# An antibody Fv against the WVELL protein

The starting design is an antibody Fv that sits against a largely helical surface of the WVELL protein. HC denotes its heavy chain and LC its light chain, and numbering runs sequentially along each chain.

Target sequence: MNEIFERLADQLYYKNGHMTIEEARTWVELLWEDFDSTRAKAGYDYQGKQVTEQIVTRWIENYGPKLHEYVATNPKYQELFEKKRRMH

Starting design: VH: EVQLVESGGGLVQPGGSLRLSCAASGFDLGFYAMHWVRQAPGKGLEWVASIWLAYDMKSYADSVKGRFTISADTSKNTAYLQMNSLRAEDTAVYYCARPLGGLFRILLESGLDYWGQGTLVTVSS VL: DIQMTQSPSSLSASVGDRVTITCRASQSIDDDDLAWYQQKPGKAPKLLIYSADKLESGVPSRFSGSRSGTDFTLTISSLQPEDFATYYCQQGFSATRWTFGQGTKVELK

The two are predicted to dock like this:
């Protein structure tokens, strides 16, 4: 997991100049958890880390540059981000 | 401002095909799911299909599974409903709609807060 | 699939009446997955209540939602002329399988 998150954080950081590498790592972990938990709630079988990494990679390529804009639309996203940072 | 505009409805014979489009503006489709909901004349609302590209998720009502395909093109900010093997019972006004929330399920809430005006599909001999 | 059974299917009421519409889920669902809509003839549905009891922006405070077990309730505290319409409940989450109730038509008595 740490190795996967490092790769994804590097990708997000490269795509979005409005965050630090540490912030990018936190967003990647949140995106990963969100994709897995949302798919599980929707009744999708867990298809392994490789499938989740492919989904998150594609999302970062297409929408990573806009993540800071999306986050800015709702203060609750900043609260979620800060809560995740505190959890390590 | 958020807007959804459906197009592509019309008259078609049984067994025929149509492709509906839902052009979105005021938000980026990659952050949200998109839904198709239909209403037969004089009847209630029936969910048809949903797509959430970010989660690689698609869902279909049993009545359309295998005949309808939902898709989206995020570069055009547009969702589509390909309808094949159409039947008389598919006659309805088709709406596209966007949910209140987007990514990060903790902040997601049920509810379709933006709807298009609808496009009529009539399947008749 | 989760069935949403609305009751009543129709009702007649006068301006000023308190109106209550119930939607029963066939199994337990999250509050986050339940919404209420109003629809007038020839128009798209309009969201009234989301997450079972949260009022959508711009919706009058006479509308409210509540829950008891698998029963969800929409209440109009004092019916107004513009509230004569058909009301639907809906359960579902993003790209899951969704279900609407069959609708409740509220008519002028």
């Amino acid at each position: 997991m740490n190795e996967i998150f490092e790769r994804l954080a590097d990708q997000l950081y490269y795509k979005n100049g409005h965050m630090t590498i540490e912030e990018a790592r936190t967003w990647v972990e949140l995106l990963w958890e969100d994709f897995d938990s949302t798919r599980a709630k929707a009744g999708y079988d867990y298809q392994g880390k490789q499938v989740t990494e492919q989904i998150v990679t594609r999302w970062i390529e297409n929408y990573g540059p806009k993540l800071h804009e999306y986050v800015a639309t709702n203060p609750k996203y900043q609260e979620l981000f800060e809560k995740k940072r505190r959890m390590h | 401002e958020v807007q959804l505009v459906e197009s592509g409805g019309g008259l078609v014979q049984p067994g025929g095909s149509l492709r509906l489009s839902c052009a979105a503006s005021g938000f980026d489709l990659g952050f949200y799911a998109m839904h198709w909901v239909r209403q037969a004349p004089g009847k209630g609302l029936e969910w048809v299909a949903s797509i959430w590209l970010a989660y690689d998720m698609k869902s279909y009502a049993d009545s359309v599974k295998g005949r309808f395909t939902i898709s989206a093109d995020t570069s055009k900010n547009t969702a589509y409903l390909q309808m094949n093997s159409l039947r008389a019972e598919d006659t309805a006004v088709y709406y596209c709609a966007r949910p209140l929330g987007g990514l990060f399920r903790i902040l997601l809430e049920s509810g379709l807060d933006y709807w298009g005006q609808g496009t009529l599909v009539t399947v008749s001999s | 699939d989760i069935q949403m059974t609305q009751s009543p299917s129709s009702l007649s009421a006068s301006v000023g009446d308190r109106v209550t519409i119930t939607c029963r889920a066939s199994q337990s669902i999250d509050d986050d997955d339940l919404a209420w809509y109003q629809q007038k003839p020839g128009k798209a549905p309009k969201l009234l209540i989301y997450s079972a009891d949260k009022l959508e922006s711009g919706v009058p405070s006479r509308f409210s939602g509540s829950r008891s077990g698998t029963d969800f309730t929409l209440t109009i505290s004092s019916l107004q002329p513009e509230d004569f319409a058909t009301y639907y409940c809906q359960q579902g989450f993003s790209a899951t399988r969704w279900t609407f109730g069959q609708g409740t038509k509220v008519e002028l008595k």

CDR-H3 reaches a hydrophobic patch that includes target W27, L31 and Y77. CDR-H1 lies against target W59, Y63, K66 and Y70, while CDR-H2 follows the stretch from target D34 to Y44. On the light chain, LC D30 and D33 form salt bridges with target K41.

Every structure and change in binding described here comes from computation, not from measurement. Each mutant is built on the best design so far, called the baseline, and compared with it.

## Hydrophobic contacts of the heavy chain

HC L103, in CDR-H3, packs against target W59 and Y70, and its backbone hydrogen-bonds to Y70. What does HC L103->S do?

The mutant is predicted to bind worse and is set aside. Serine makes no lasting contact, and HC F31 also loses target W59, K66 and Y70. A small polar side chain probably cannot cover these aromatic rings as leucine does.

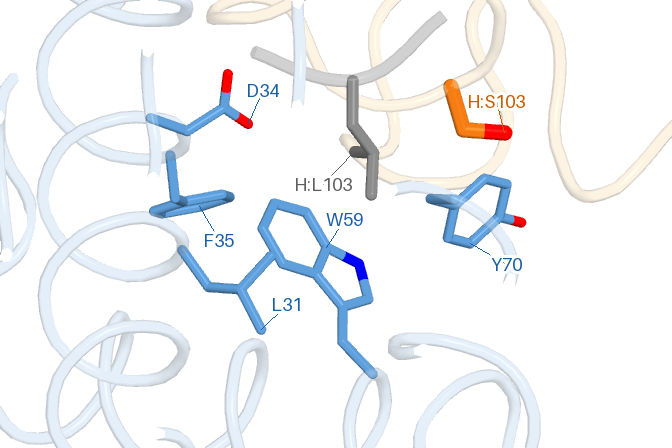
HC L103->S near target W59 and Y70, with the old side chain in gray, the new one in orange and target residues in blue. Here and below, any dashes link polar atoms that lie close in one sampled model; some don't hold up in repeat predictions, and the text doesn't count them.

HC F31, in CDR-H1, touches target W59, Y63, K66, L67 and Y70. How does HC F31->I compare?

Predicted binding is about the same, so the baseline stays. Isoleucine reaches only target Y63 and Y70, and HC L103 loses its contact with W59. However, HC A54 gains a backbone hydrogen bond to target W59 and HC Y55 now rests against it, which may make up the difference.

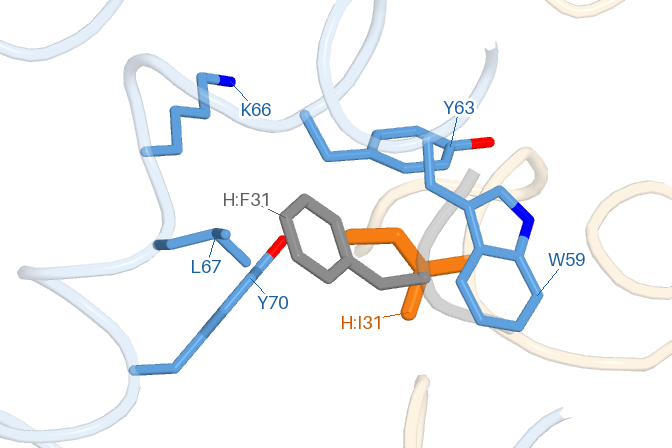
HC F31->I with target W59, Y63, K66, L67 and Y70.

HC F104, in CDR-H3, nestles among target W27, L30, L31, D34, Y70, Y77 and L80, with a backbone hydrogen bond to D34. What follows from HC F104->I?

This substitution is expected to hurt and is dropped. Isoleucine keeps target W27, L31 and D34 but loses the other neighbors and the hydrogen bond. Hydrophobicity alone seems insufficient here, as the pocket probably needs the reach and flat face of the ring.

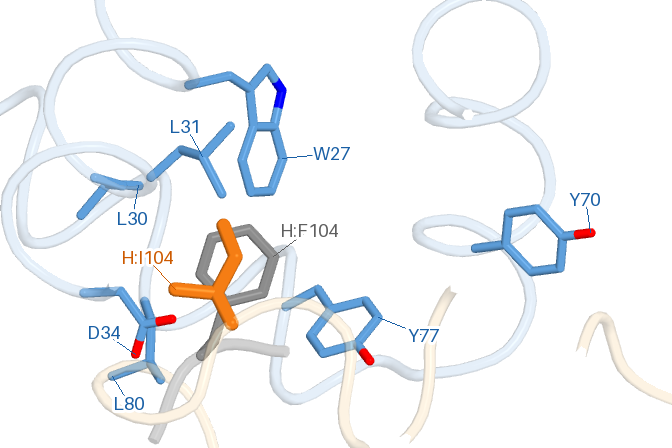
HC F104->I among target W27, L30, L31, D34, Y70, Y77 and L80.

HC Y55, in CDR-H2, lies against target D34, F35 and T38. It hydrogen-bonds to D34 and has a backbone hydrogen bond with R39. How does HC Y55->E fare?

It comes out behind in the prediction, and tyrosine stays. Glutamate retains only the contact with target F35, and the salt bridge from LC D30 to target K41 also disappears. Repulsion between the new carboxylate and target D34 is a likely cause.

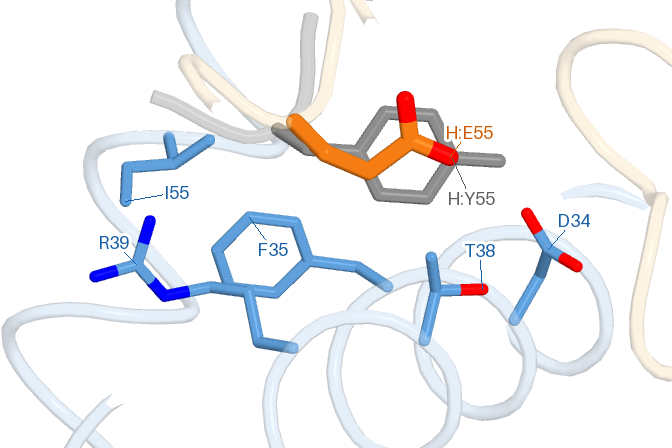
HC Y55->E with target D34, F35, T38, R39 and I55.

## CDR-H1 and CDR-H2

HC Y32, in CDR-H1, touches only target Y70. What is the effect of HC Y32->N?

The prediction hardly moves, and the baseline is kept. Asparagine has no steady partner, while nearby contacts rearrange: HC A54 and Y55 meet target W59 as HC F31 leaves it. The contact between the two tyrosines appears to be dispensable.

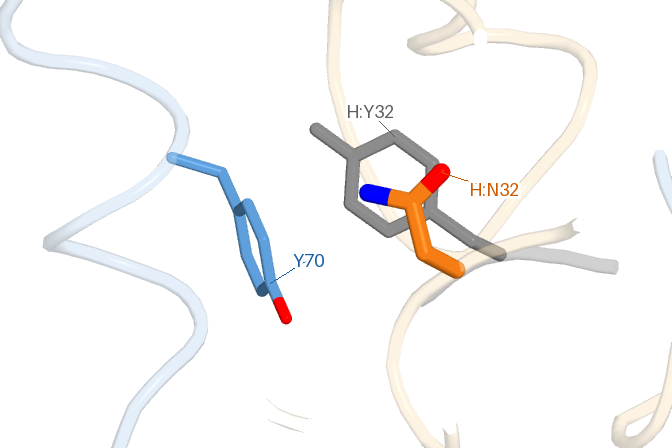
HC Y32->N beside target Y70.

HC L29, also in CDR-H1, has no consistent contact with the target. What happens with HC L29->E?

The mutant comes out level in the prediction and is not adopted. Glutamate just grazes target Y70. HC F31 loses target W59, Y63 and K66, while HC A54 and Y55 pick up W59, so the loops may simply be trading one set of contacts for a comparable one.

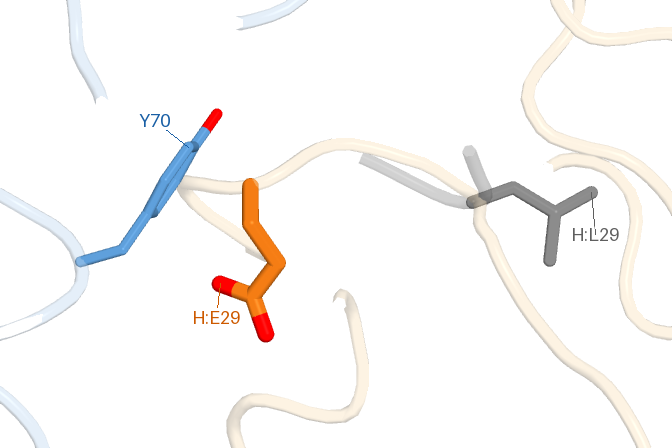
HC L29->E near target Y70, with the old binder laid onto the new pose.

HC D56, in CDR-H2, meets target R39 through a backbone hydrogen bond. How does the complex respond to HC D56->H?

The substitution is predicted to destabilize it, so aspartate remains. Histidine preserves that bond, touches target I55 and hydrogen-bonds to target R58. Elsewhere, though, HC F31 loses target K66, HC Y32 loses Y70, and HC L103 loses its hydrogen bond to Y70. These losses may outweigh the gains, and a negative charge may also suit a spot near two target arginines.

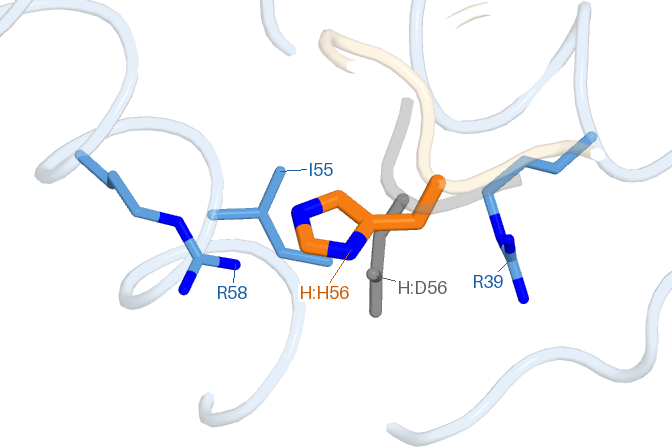
HC D56->H with target R39, I55 and R58.

Back at HC Y55, the tyrosine rests on target D34, F35 and T38 and bonds to D34 and R39. What does HC Y55->W bring?

No real change in binding is predicted, and the baseline stands. Tryptophan gives up both hydrogen bonds but packs against target F35, T38 and I55. Its larger ring plausibly compensates through nonpolar contact, without bringing a negative charge toward target D34 as glutamate does.

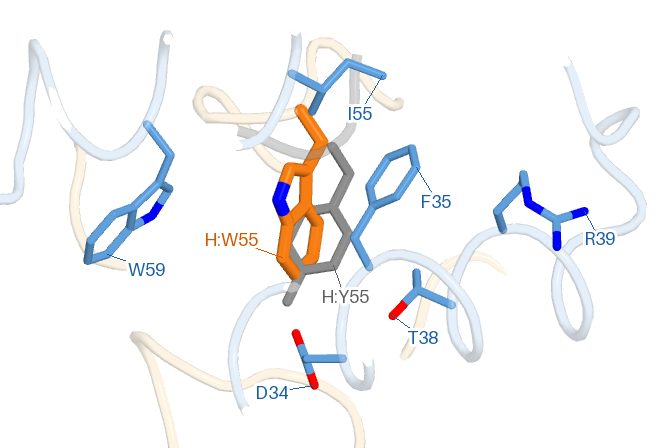
HC Y55->W with target D34, F35, T38, R39, I55 and W59.

HC D28, in CDR-H1, lies against target K66 and forms a salt bridge with it. What comes of HC D28->N?

Binding is predicted to be worse, and the mutant is discarded. Asparagine has nearly the shape of aspartate but no charge, and it holds no steady contact with the target. This points to the charge pairing with target K66 as what the position contributes.

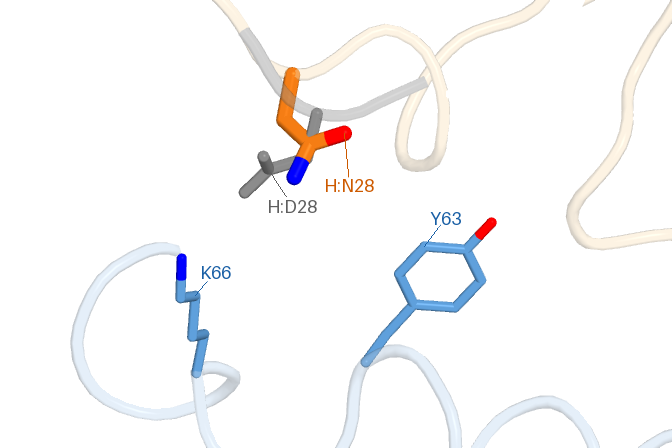
HC D28->N near target Y63 and K66.

HC G30, in the same loop, makes a backbone hydrogen bond to target W59. Where does HC G30->L leave the design?

It falls behind in the prediction, so glycine is retained. Leucine touches target Y63, but the bond to W59 is gone. HC F31 also loses target W59 and K66, and HC K58 loses its backbone bond to target Y44. The added bulk probably keeps the loop from settling as closely.

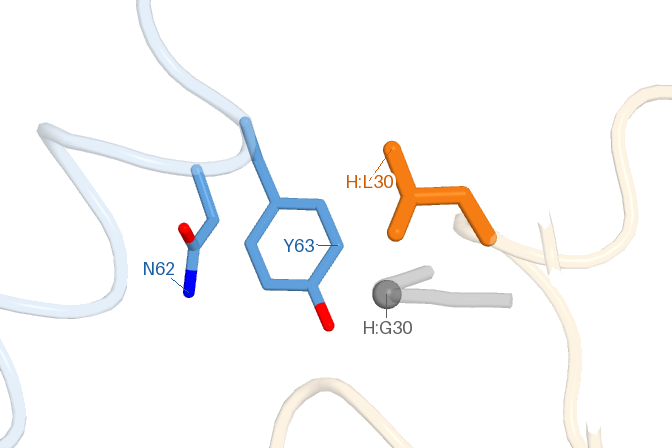
HC G30->L with target N62 and Y63.

## CDR-L3 and CDR-H2

LC A95, in CDR-L3, makes no regular contact with the target. What does LC A95->G do?

The mutant is predicted to bind better and becomes the baseline. Glycine only brushes target A42 and Y44, too little to explain the result. Removing the methyl group may let the loop approach more comfortably or adopt a backbone shape that alanine disfavors.

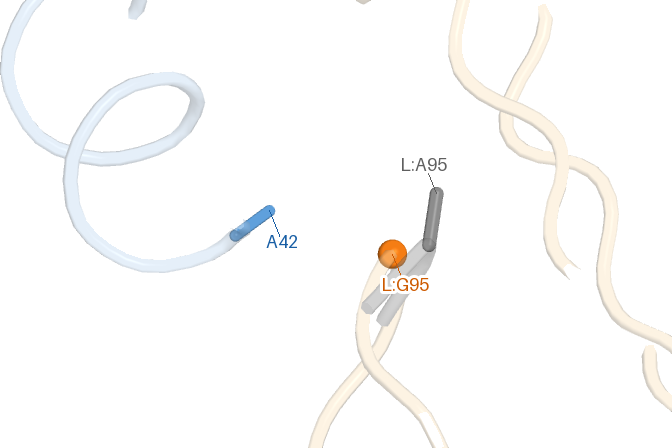
LC A95->G beside target A42.

HC Y55 still packs against target D34, F35 and T38, with hydrogen bonds to D34 and R39. How does HC Y55->K perform on this baseline?

It is expected neither to help nor to hurt, and tyrosine is kept. Lysine forms a salt bridge with target D34, lies along F35 and T38, and preserves the backbone bond to R39. Together, the tyrosine, tryptophan, lysine and glutamate results suggest that a ring or a long positive side chain fits here, whereas a negative one does not.

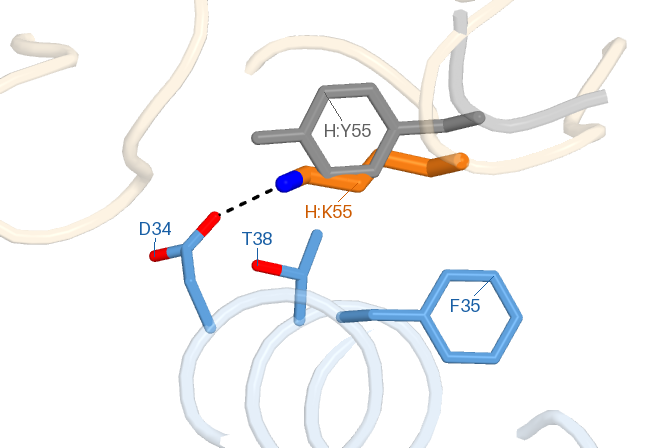
HC Y55->K with target D34, F35 and T38.

HC L53, in CDR-H2, makes only glancing contact with target Y63. What is the result of HC L53->D?

The substitution is expected to help, and it joins LC A95->G in the baseline. Aspartate has no steady contact with the target, so direct contacts do not account for the gain. It may replace a poorly buried leucine with a group better suited to water, or favor a useful loop shape.

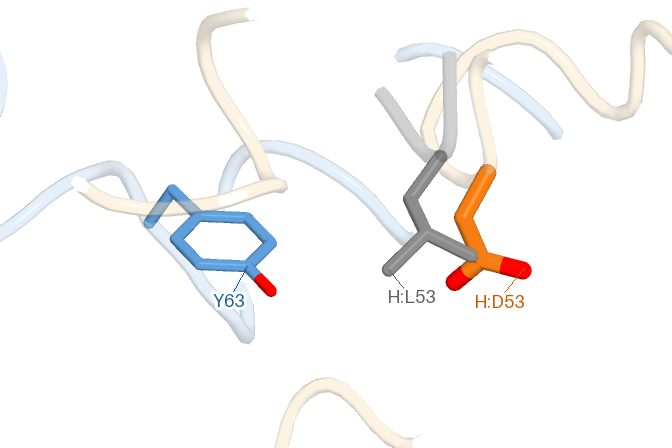
HC L53->D near target Y63.

## Along CDR-H3

HC R105 engages target D34 through a backbone hydrogen bond. What changes with HC R105->I?

Predicted binding stays much the same, and the substitution is not carried forward. Isoleucine barely reaches target D34. HC E109 gains a salt bridge to target K76, while HC L107 loses target Y77 and LC F93 loses T38. These shifts may cancel, and the arginine side chain does not seem essential.

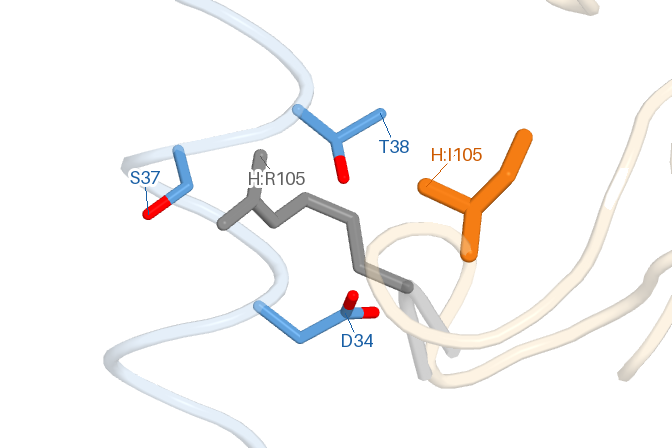
HC R105->I with target D34, S37 and T38.

In the current baseline, HC L107 rests against target N74, K76 and Y77. How does HC L107->R turn out?

The prediction shows a tie, so leucine stays. Arginine finds no lasting partner, HC W52 loses target T38, and HC R105 loses its bond to target D34. The contacts do not explain why these losses cost so little, though the patch under the leucine may be peripheral.

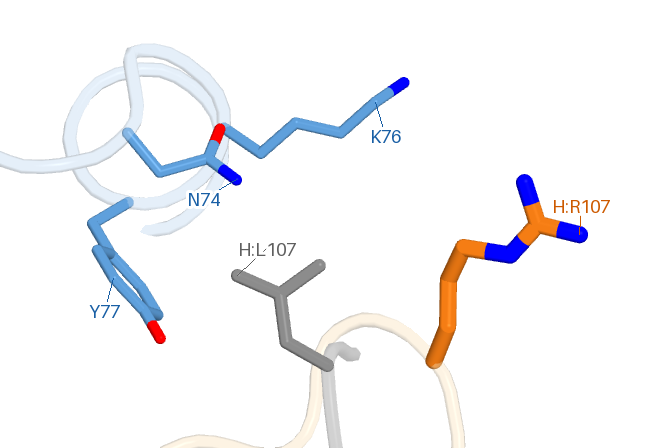
HC L107->R with target N74, K76 and Y77.

HC L103 now packs against target L31, W59 and Y70, with its backbone bond to Y70 in place. What about HC L103->I?

The complex is predicted to be about as stable, leaving the baseline unchanged. Isoleucine loses target L31 but keeps W59, Y70 and the hydrogen bond. Set beside the serine mutant, this suggests that the position needs hydrophobic bulk and is less particular about branching.

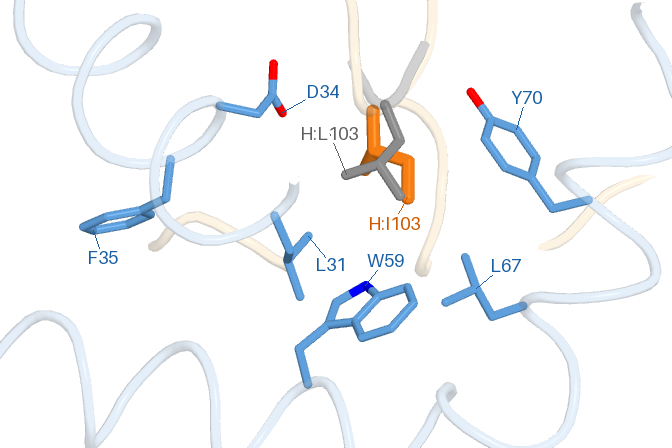
HC L103->I with target L31, D34, F35, W59, L67 and Y70.

## The interface as a whole

The best design overall carries LC A95->G and HC L53->D. It is predicted to bind far better than the starting design, and its interface is modelled with confidence.

Final design: VH: EVQLVESGGGLVQPGGSLRLSCAASGFDLGFYAMHWVRQAPGKGLEWVASIWDAYDMKSYADSVKGRFTISADTSKNTAYLQMNSLRAEDTAVYYCARPLGGLFRILLESGLDYWGQGTLVTVSS VL: DIQMTQSPSSLSASVGDRVTITCRASQSIDDDDLAWYQQKPGKAPKLLIYSADKLESGVPSRFSGSRSGTDFTLTISSLQPEDFATYYCQQGFSGTRWTFGQGTKVELK

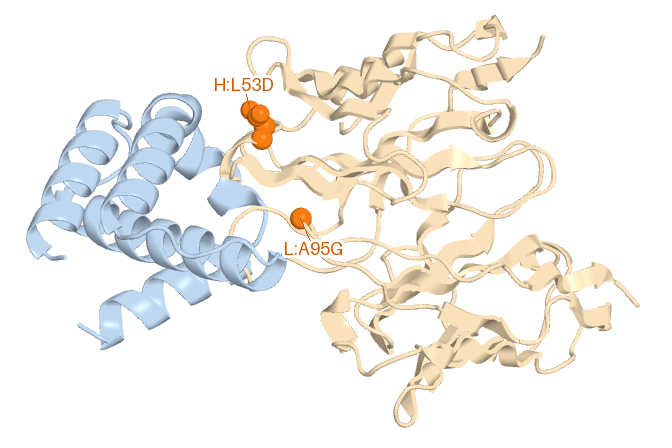
The whole final complex, with the target in pale blue, the binder in pale orange and the side chains that differ from the start as orange spheres.

The predictions favor an aromatic ring at HC 104, filling the pocket around target W27, L31 and Y77, and leucine or isoleucine at HC 103 against target W59 and Y70. They favor aspartate at HC 28 to pair with target K66, glycine at HC 30 beside target W59, and aspartate over histidine at HC 56. At HC 55, next to target D34 and F35, tyrosine, tryptophan and lysine all serve. HC 29, 31, 32, 105 and 107 each tolerate the substitution tried, while the LC salt bridges to target K41 persist but are not tested directly.

Both predicted gains come from smaller residues at the edge of the interface, glycine at LC 95 and aspartate at HC 53, and neither makes a firm contact. The predictions argue against shrinking HC 103 or 104, neutralizing HC 28, adding bulk at HC 30, or facing target D34 with a negative charge at HC 55.